# Shaping a minibinder against a bacterial tRNA methyltransferase

A binder for this site must cover exposed leucine, methionine and alanine side chains while accommodating the charged residues and backbone groups around them. Burying nonpolar surface is generally favorable, but taking water from a polar group is costly unless a new partner replaces it. The target is tRNA (guanine-N(7)-)-methyltransferase from Bacillus cereus, and the binder is a helical protein of 68 residues. Every structure and outcome here is computed, not measured in an assay.

Target sequence: MRLRHKPYAMDRINEYSHIVIGNPEERAGNWKEVFGNEQPIHIEVGTGRGRFMYDMAKANPHINYIGIEKFTSVVVDALDKLIEEELPNLKLINKDAEDLTVFFAKGEIDRVYLNFSDPWPKKRHTKRRLTYKTFLRNYEEVLVEGGEIHFKTDNQGLFEYSLMSMAEYGMLLTYLSLDLHNSDFEGNIMTEYEEKFSSKGHRIYRVEAKYRTEPMQ

Starting binder: MTAEELLRIIEGSPFLSPPVREVLFQILAQINNGNDEEAAVKIVERILEYRREEEERYRRRRDDDDDD

Structure prediction before any mutation:
Amino acid sequence: MRLRHKPYAMDRINEYSHIVIGNPEERAGNWKEVFGNEQPIHIEVGTGRGRFMYDMAKANPHINYIGIEKFTSVVVDALDKLIEEELPNLKLINKDAEDLTVFFAKGEIDRVYLNFSDPWPKKRHTKRRLTYKTFLRNYEEVLVEGGEIHFKTDNQGLFEYSLMSMAEYGMLLTYLSLDLHNSDFEGNIMTEYEEKFSSKGHRIYRVEAKYRTEPMQ
Amino acid sequence: MTAEELLRIIEGSPFLSPPVREVLFQILAQINNGNDEEAAVKIVERILEYRREEEERYRRRRDDDDDD
């Protein structure tokens, strides 16, 4: 069975509208009301089957998490895990994340996670990379001033591109690892993909970058 | 190339913007944090090569515009 041929996926999502938020466009500026608290909000763009967001939300009950995934059948897999053990600080959005400003007000988000995004290796597809300058601009708009992006990949070309794109955008790199799993980095929460492919010897690159609040000297 | 040679190239390259130069230094600094020197050097070399090619294309375009 192909992922996009899961019958009744939308019915299941609609049944659990307190987990998979319908009409997220109508929630911009009001996500703290959706969570019922004033805690920081972190998001993952391309959350997949939701393991990273789930483990983060479970480890950090004082932070609210939103996982964004465009493929409905994949969102249902993430939802099914939350039905088994619900986390009040984790919500899902089943939408394309091309323009986050549709879902979030200016400064509403405290951190963005980009984990193992599609590298789009052909030059003609550069604008599809989640670290392309238009995406970086949209992240800046929804993030608090001086907000951060946390980015992981096993794809060297995407990592090189992303470092350059962030640098040219004027971001400050606050953490950098060329071999995360052999570094002294503590507290790494792995994605499902990361666990599988790092165990096969894939090198994992990681960068944390923040938007500048003052011009570079 | 060695990391020392790359540092001199980065410092002496007029075509690198300050933010790019800073990132290249940060990549090479990872060697002192126990990261694989070969990986750091290769990444910096690839970025520098890409930047030189971009600058050469940009100069050729401007030279063509100046022709009468």
């Amino acid at each position: 069975m192909r992922l996009r041929h899961k019958p009744y996926a939308m019915d299941r999502i609609n049944e659990y509208s307190h987990i998979v938020i319908g009409n997220p466009e109508e929630r911009a500026g009001n996500w703290k009301e959706v969570f019922g608290n004033e805690q920081p909000i972190h998001i993952e763009v391309g959350t997949g089957r939701g393991r990273f967001m789930y483990d983060m939300a479970k480890a950090n009950p004082h932070i609210n998490y939103i996982g964004i995934e465009k493929f409905t059948s994949v969102v249902v897999d993430a939802l099914d895990k939350l039905i088994e053990e619900e986390l009040p600080n984790l919500k899902l959005i089943n939408k394309d994340a091309e323009d986050l400003t549709v879902f979030f007000a200016k400064g509403e988000i405290d951190r963005v996670y980009l984990n193992f995004s599609d590298p789009w290796p052909k030059k003609r597809h550069t604008k599809r990379r989640l670290t392309y300058k238009t995406f970086l601009r949209n992240y800046e708009e929804v993030l608090v001033e001086g907000g951060e992006i946390h980015f992981k990949t096993d794809n060297q070309g995407l990592f090189e591109y992303s470092l350059m794109s962030m640098a040219e955008y004027g971001m400050l790199l606050t953490y950098l690892s060329l071999d995360l799993h052999n570094s002294d980095f503590e507290g790494n929460i792995m994605t499902e993909y990361e666990e599988k492919f790092s165990s096969k010897g894939h090198r994992i690159y990681r960068v944390e970058a923040k938007y500048r609040t003052e011009p570079m000297q | 190339m060695t990391a020392e040679e790359l540092l001199r190239i980065i410092e002496g390259s007029p075509f690198l913007s300050p933010p790019v130069r800073e990132v290249l230094f940060q990549i090479l600094a990872q060697i002192n944090n126990g990261n694989d020197e070969e990986a750091a050097v290769k990444i910096v070399e690839r970025i520098l090569e890409y930047r030189r090619e971009e600058e050469e294309r940009y100069r050729r375009r401007r030279d063509d515009d100046d022709d009468d």

Each round makes swaps in the parent sequence, the best design so far. Residues numbered up to 68 below are the binder's, and those above 100 are the target's.

## Round 1

Does aspartate in place of Gln26, with alanine in place of Arg51, improve complementarity with the target?

Prediction: No, modelled binding worsens sharply.

Gln26 hydrogen-bonds to the target's Leu173 backbone, whereas the shorter aspartate only grazes Leu176. Ala51 rests against Met164 but cannot replace arginine's salt bridge to Glu168. Asn35 also loses its bond to the Leu178 backbone. These polar losses probably contribute, and the parent sequence stays.

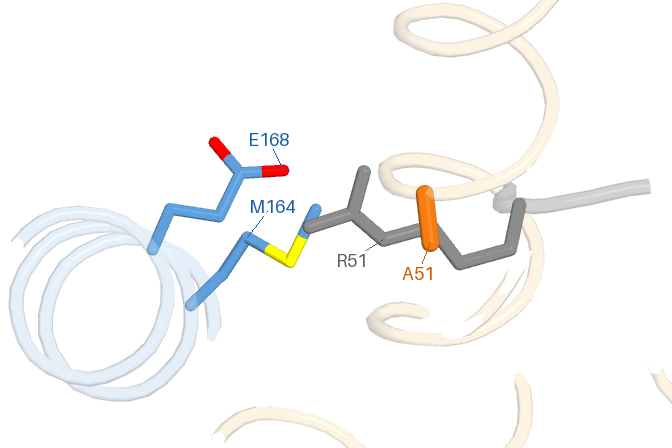
Alanine (orange) in place of Arg51 (gray), with target Met164 and Glu168 (blue). Here and below, any dashes link polar atoms that lie close in one sampled model; only those that persist from model to model count as bonds in the text.

## Round 2

Does tyrosine in place of Asn35, with valine in place of Ile47, damage binding?

Prediction: It does; computed binding suffers badly.

In the parent sequence, the loop residue Asn35 hydrogen-bonds to the backbone of Leu178 and Asp179, while Ile47 in helix 3 lies against Met164. The variant cannot be placed reliably on the target, so its contacts offer no explanation. Neither swap is kept.

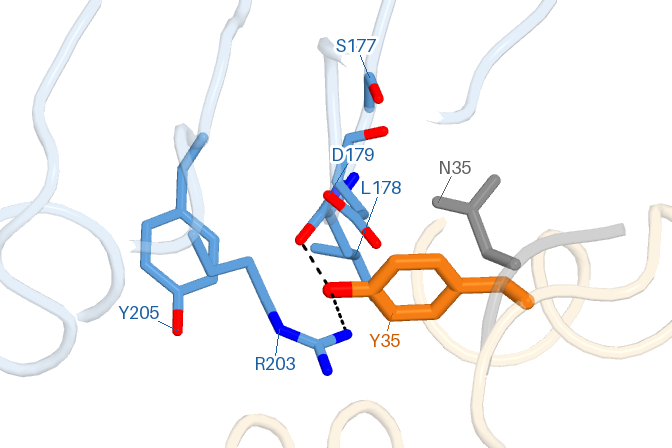
Tyrosine in place of Asn35, with target Leu178, Asp179 and Arg203.

## Round 3

Should a variant with tyrosine in place of Asn35 and methionine in place of Arg51 keep, gain or lose binding?

Prediction: It is expected to lose a great deal.

Tyr35 only brushes the residues whose backbone asparagine held, and neutral Met51 scarcely meets Glu168. The salt bridge from Asp36 to Arg203 also disappears. Extra packing by Pro19 and Val20 apparently cannot compensate, and both swaps are dropped.

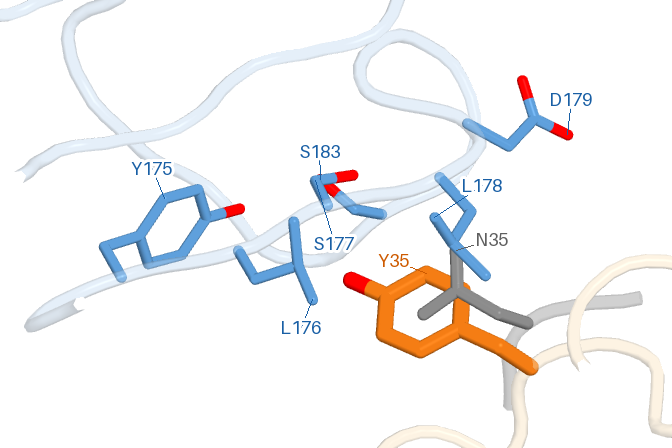
Tyrosine in place of Asn35, with target residues including Ser177, Leu178 and Asp179.

## Round 4

True or false: with glutamate in place of Gln30 and serine in place of Ala39, the variant is predicted to bind less tightly than the parent sequence?

Prediction: True, modelled binding is weaker.

Residue 30 lies against Leu176 and Leu178 before and after, and residue 39 remains at the fringe of Arg203. These contacts do not explain the decline. The parent sequence stands.

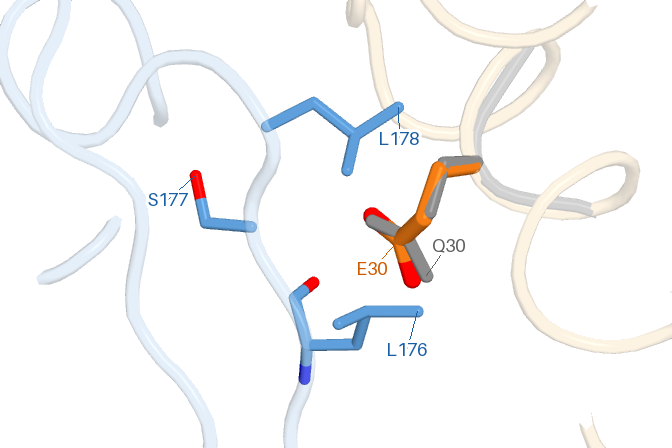
Glutamate in place of Gln30, with target Leu176, Ser177 and Leu178.

## Round 5

Does valine in place of Ala40, with glutamate in place of Arg46, improve the fit?

Prediction: No, computed binding is far worse.

Ala40 hardly reaches Leu178, but Arg46 lies along Glu160 and forms a salt bridge with it. Glutamate would plausibly turn that attraction into repulsion, although no dependable complex emerges and the valine may also contribute. Both swaps are discarded.

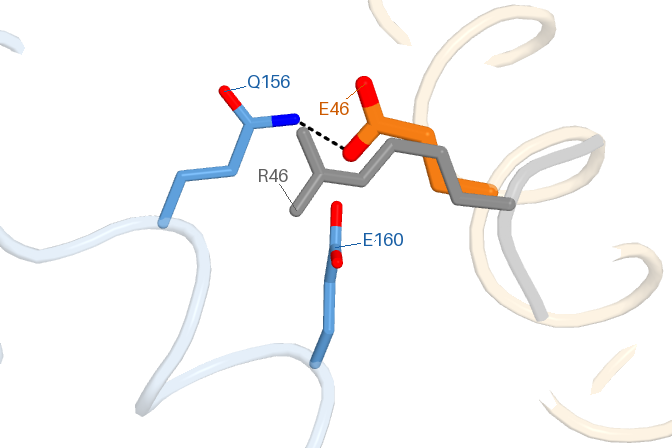
Glutamate in place of Arg46, with target Gln156 and Glu160.

## Round 6

Is binding damaged by phenylalanine in place of Pro19, glutamine in place of Arg46 and serine in place of Arg51?

Prediction: It is; modelled binding suffers severely.

Pro19 sits against Ala167, and the arginines pair with Glu160 and Glu168. Neutral replacements cannot form those salt bridges, a plausible cause, though the variant's position on the target is uncertain. None is retained.

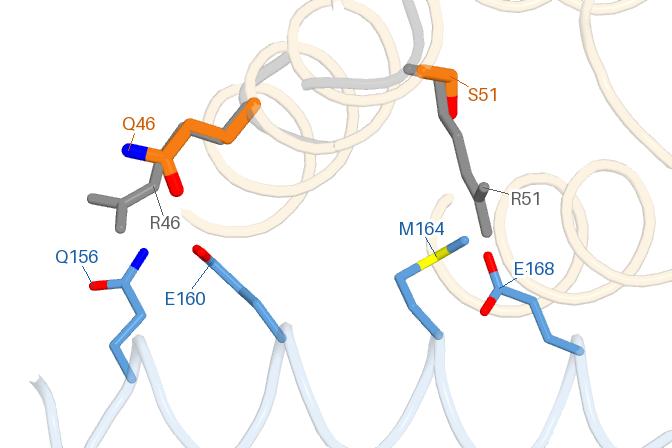
Glutamine in place of Arg46 and serine in place of Arg51, overlaid on the parent's pose, with target Glu160 and Glu168.

## Round 7

Would you expect arginine in place of Pro18, with phenylalanine in place of Ile27, to keep, gain or lose binding?

Prediction: A large loss is expected.

Pro18 has no lasting target contact, while Ile27 in helix 2 meets Leu163. An aromatic ring may be too bulky there, but without a trustworthy structure neither swap can be singled out. The parent sequence remains.

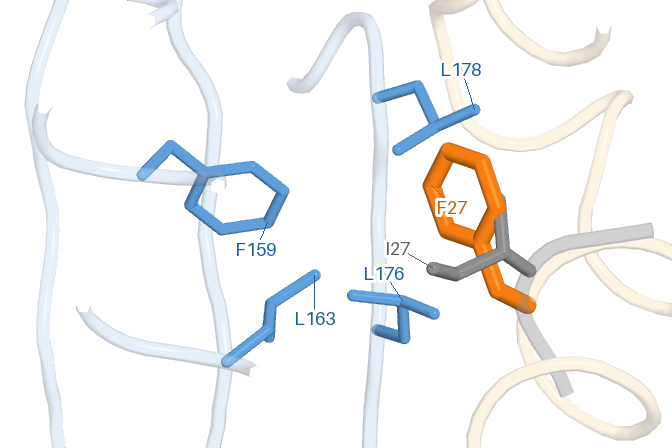
Phenylalanine in place of Ile27, overlaid on the parent's pose, with target Phe159, Leu163, Leu176 and Leu178.

## Round 8

True or false: alanine in place of Gln26, with methionine in place of Arg51, weakens predicted binding?

Prediction: True, the modelled variant binds far less tightly.

Ala26 gives up the Leu173 backbone bond and only skims Leu176. Met51 lies against Met164 and Glu168 without a salt bridge, and Pro19 and Val20 gain packing. Again, added packing seems a poor substitute for these polar partnerships, and the swaps are dropped.

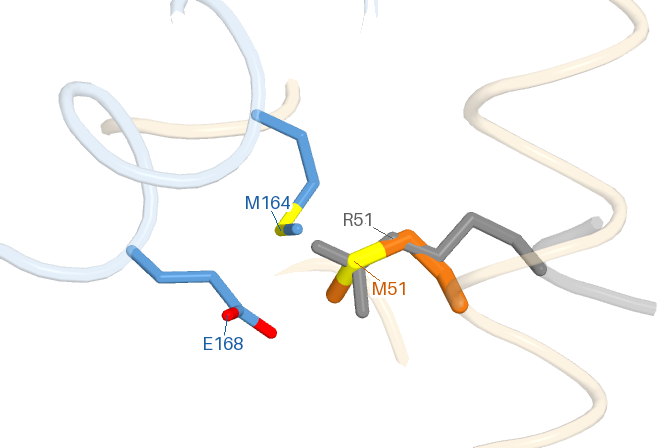
Methionine in place of Arg51, with target Met164 and Glu168.

## Round 9

Does tryptophan in place of Pro19, with valine in place of Asn35, improve complementarity?

Prediction: No, computed binding worsens.

Trp19 keeps proline's contact with Ala167 and extends to Gly170, Arg212 and Met216. Val35 still touches Leu178, but its side chain cannot hydrogen-bond to the target backbone, and Asp36 loses its salt bridge to Arg203. The loop's losses may outweigh any benefit from the ring. Neither swap advances.

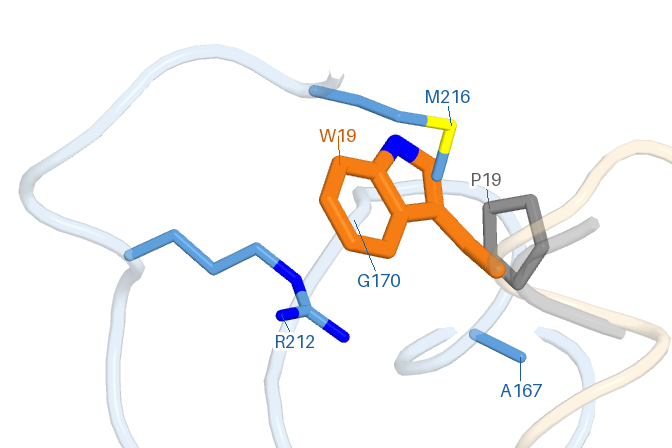
Tryptophan in place of Pro19, with target Ala167, Gly170, Arg212 and Met216.

## Round 10

Do tyrosine in place of Glu22, leucine in place of Gln26 and histidine in place of Gln30 damage binding?

Prediction: They do; modelled binding suffers.

Tyr22 forfeits the salt bridge to Arg212, His30 leaves Leu176 and Leu178, and neither finds a steady partner. Leu26 touches Leu173 without the backbone bond. Any of these helix 2 losses could matter, and the parent sequence stays.

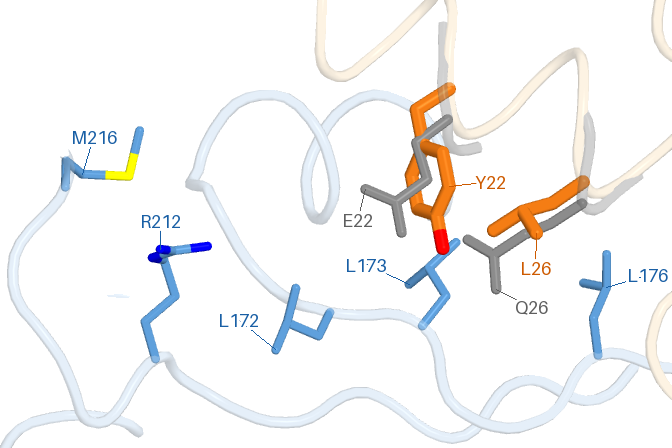
Tyrosine in place of Glu22 and leucine in place of Gln26, with target Leu173, Leu176 and Arg212.

## Round 11

With threonine in place of Gln26 and valine in place of Ile27, should the variant keep, gain or lose binding?

Prediction: It is expected to lose heavily.

Both shorter side chains settle against Leu176, giving up glutamine's bond to Leu173 and isoleucine's contact with Leu163. They may lack the reach for the original partners. Neither is kept.

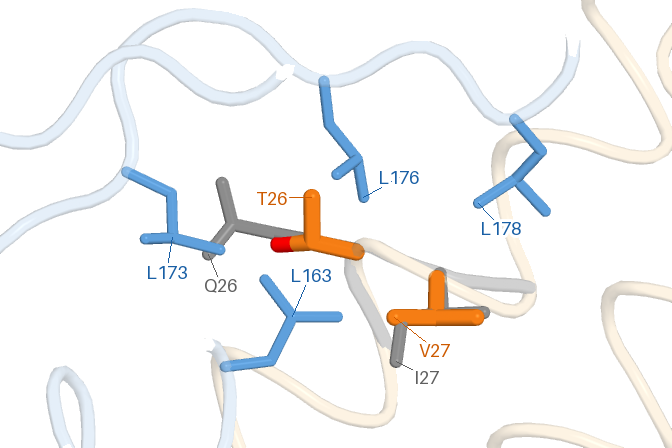
Valine in place of Ile27 and threonine in place of Gln26, with target Leu163, Leu173 and Leu176.

## Round 12

True or false: serine in place of Ile43, with histidine in place of Tyr50, weakens predicted binding?

Prediction: False; the modelled variant binds more tightly.

Ile43 lies against Leu178 and the polar Gln156 and Glu160. Serine touches and hydrogen-bonds to Glu160, plausibly a better match for a carboxylate. Arg46 shifts its packing from Glu160 to Gln156, Ile47 reaches Glu160, and Asn35 loses its Leu178 backbone bond. Residue 50 has no steady contact in either form, but its contribution cannot be excluded. Both swaps enter the parent sequence.

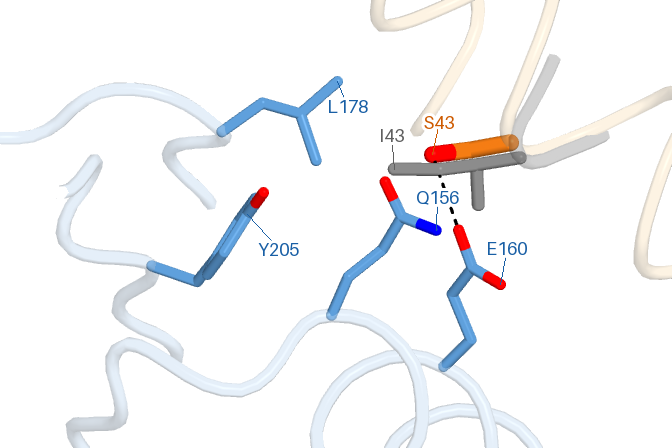
Serine in place of Ile43, with target Gln156, Glu160 and Leu178.

## Round 13

Does alanine in place of Asp36, with tryptophan in place of Arg46, improve the fit?

Prediction: No, computed binding worsens.

The binder sits differently, with Ala36 against Thr174 and Trp46 spread across Gln156, Phe159, Glu160, Leu163, Leu178 and Tyr205. Gone are Asp36's salt bridge to Arg203 and Arg46's salt bridge to Glu160 and hydrogen bond to Gln156. Broad packing apparently does not repay these losses. The round 12 design remains the parent sequence.

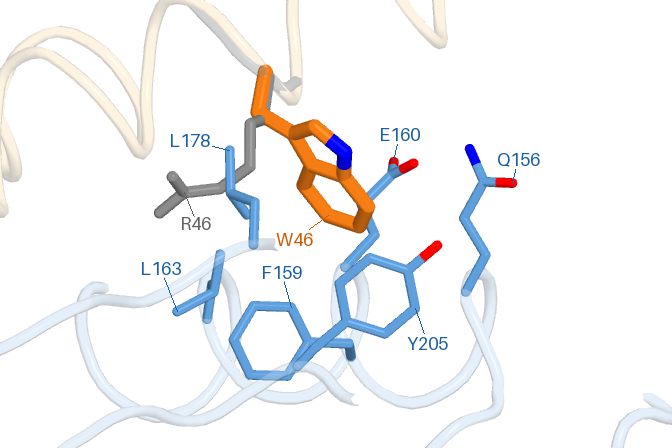
Tryptophan in place of Arg46, with the old binder overlaid on the new pose, beside target Gln156, Phe159, Glu160 and Tyr205.

## Round 14

Does asparagine in place of Asp36, with alanine in place of Arg57, damage binding?

Prediction: It doesn't; modelled binding improves.

Asp36 pairs with Arg203 but also lies near the negative Asp179. Neutral asparagine holds Arg203 through a hydrogen bond. Arg57 sits near the positive Lys123, whereas alanine makes no lasting contact. Either swap may relieve repulsion, and both are carried forward.

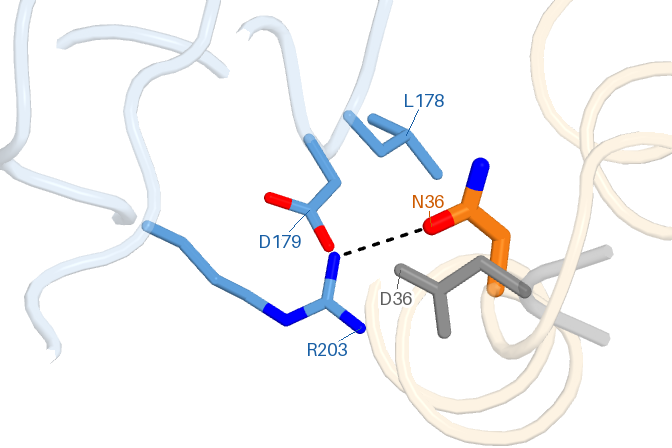
Asparagine in place of Asp36, with target Leu178, Asp179 and Arg203.

## Round 15

Should a variant with tyrosine in place of Pro19, glutamate in place of Gln30 and valine in place of Ala39 keep, gain or lose binding?

Prediction: It is expected to gain binding.

In this parent, Pro19 touches Ala167 and Met216. Tyrosine adds Gly170, Arg212 and a hydrogen bond to the Met216 backbone. Val39 rests against Arg203, which alanine hardly reaches, while Glu22 regains its Arg212 salt bridge and meets Met216.

Glu30 stays against Leu176 and Leu178 but loses glutamine's bond to the Leu176 backbone. Packing of Val20 against Met164 and Arg46 against Gln156 also lapses. Since Glu30 featured in the round 4 decline, tyrosine and valine seem likelier contributors, though neither is tested alone. All three swaps are kept.

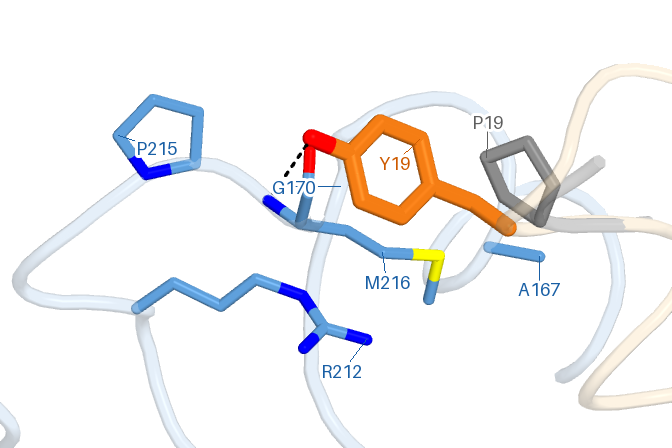
Tyrosine in place of Pro19, with target Ala167, Gly170, Arg212 and Met216.

## What this target wants from a binder

The best design combines the swaps of rounds 12, 14 and 15. Its predicted binding is far better than the starting binder's, and its interface is modelled with confidence.

Final binder: MTAEELLRIIEGSPFLSPYVREVLFQILAEINNGNNEEVAVKSVERILEHRREEEEAYRRRRDDDDDD

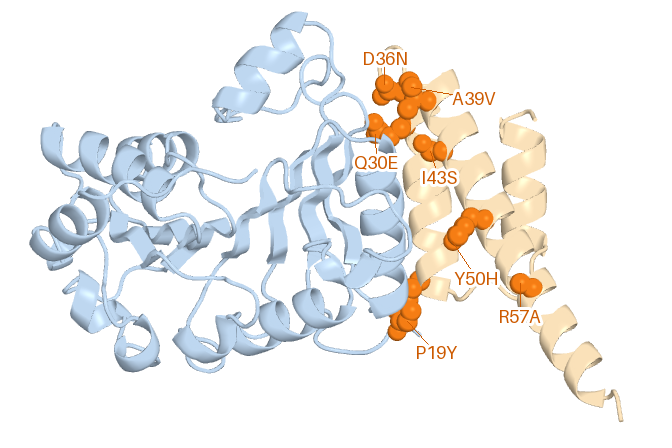
The final complex, with the target pale blue, the binder pale orange and side chains that differ from the start as orange spheres.

The predictions favor a nonpolar center, with the binder's Val23, Leu24, Ile27 and Ile47 covering the target's Leu163, Met164, Ala167 and Leu173. Around it they favor matched charges: Arg46 with Glu160, Arg51 with Glu168, and Glu22 with Arg212. Amides suit position 26, facing the Leu173 backbone, and loop positions 35 and 36, which finish hydrogen-bonded to Arg203, Asn35 through its own backbone. The favored design also has a small hydroxyl side chain at 43, valine at 39 and a hydrogen-bonding aromatic ring at 19.

Because swaps always come in groups, these preferences are inferences. With that caution, the predictions argue against replacing Gln26 or Asn35, resizing Ile27, removing the positive charge at 46 or 51, leaving like charges near Asp179 or Lys123, and trading well-placed polar partners for extra packing alone.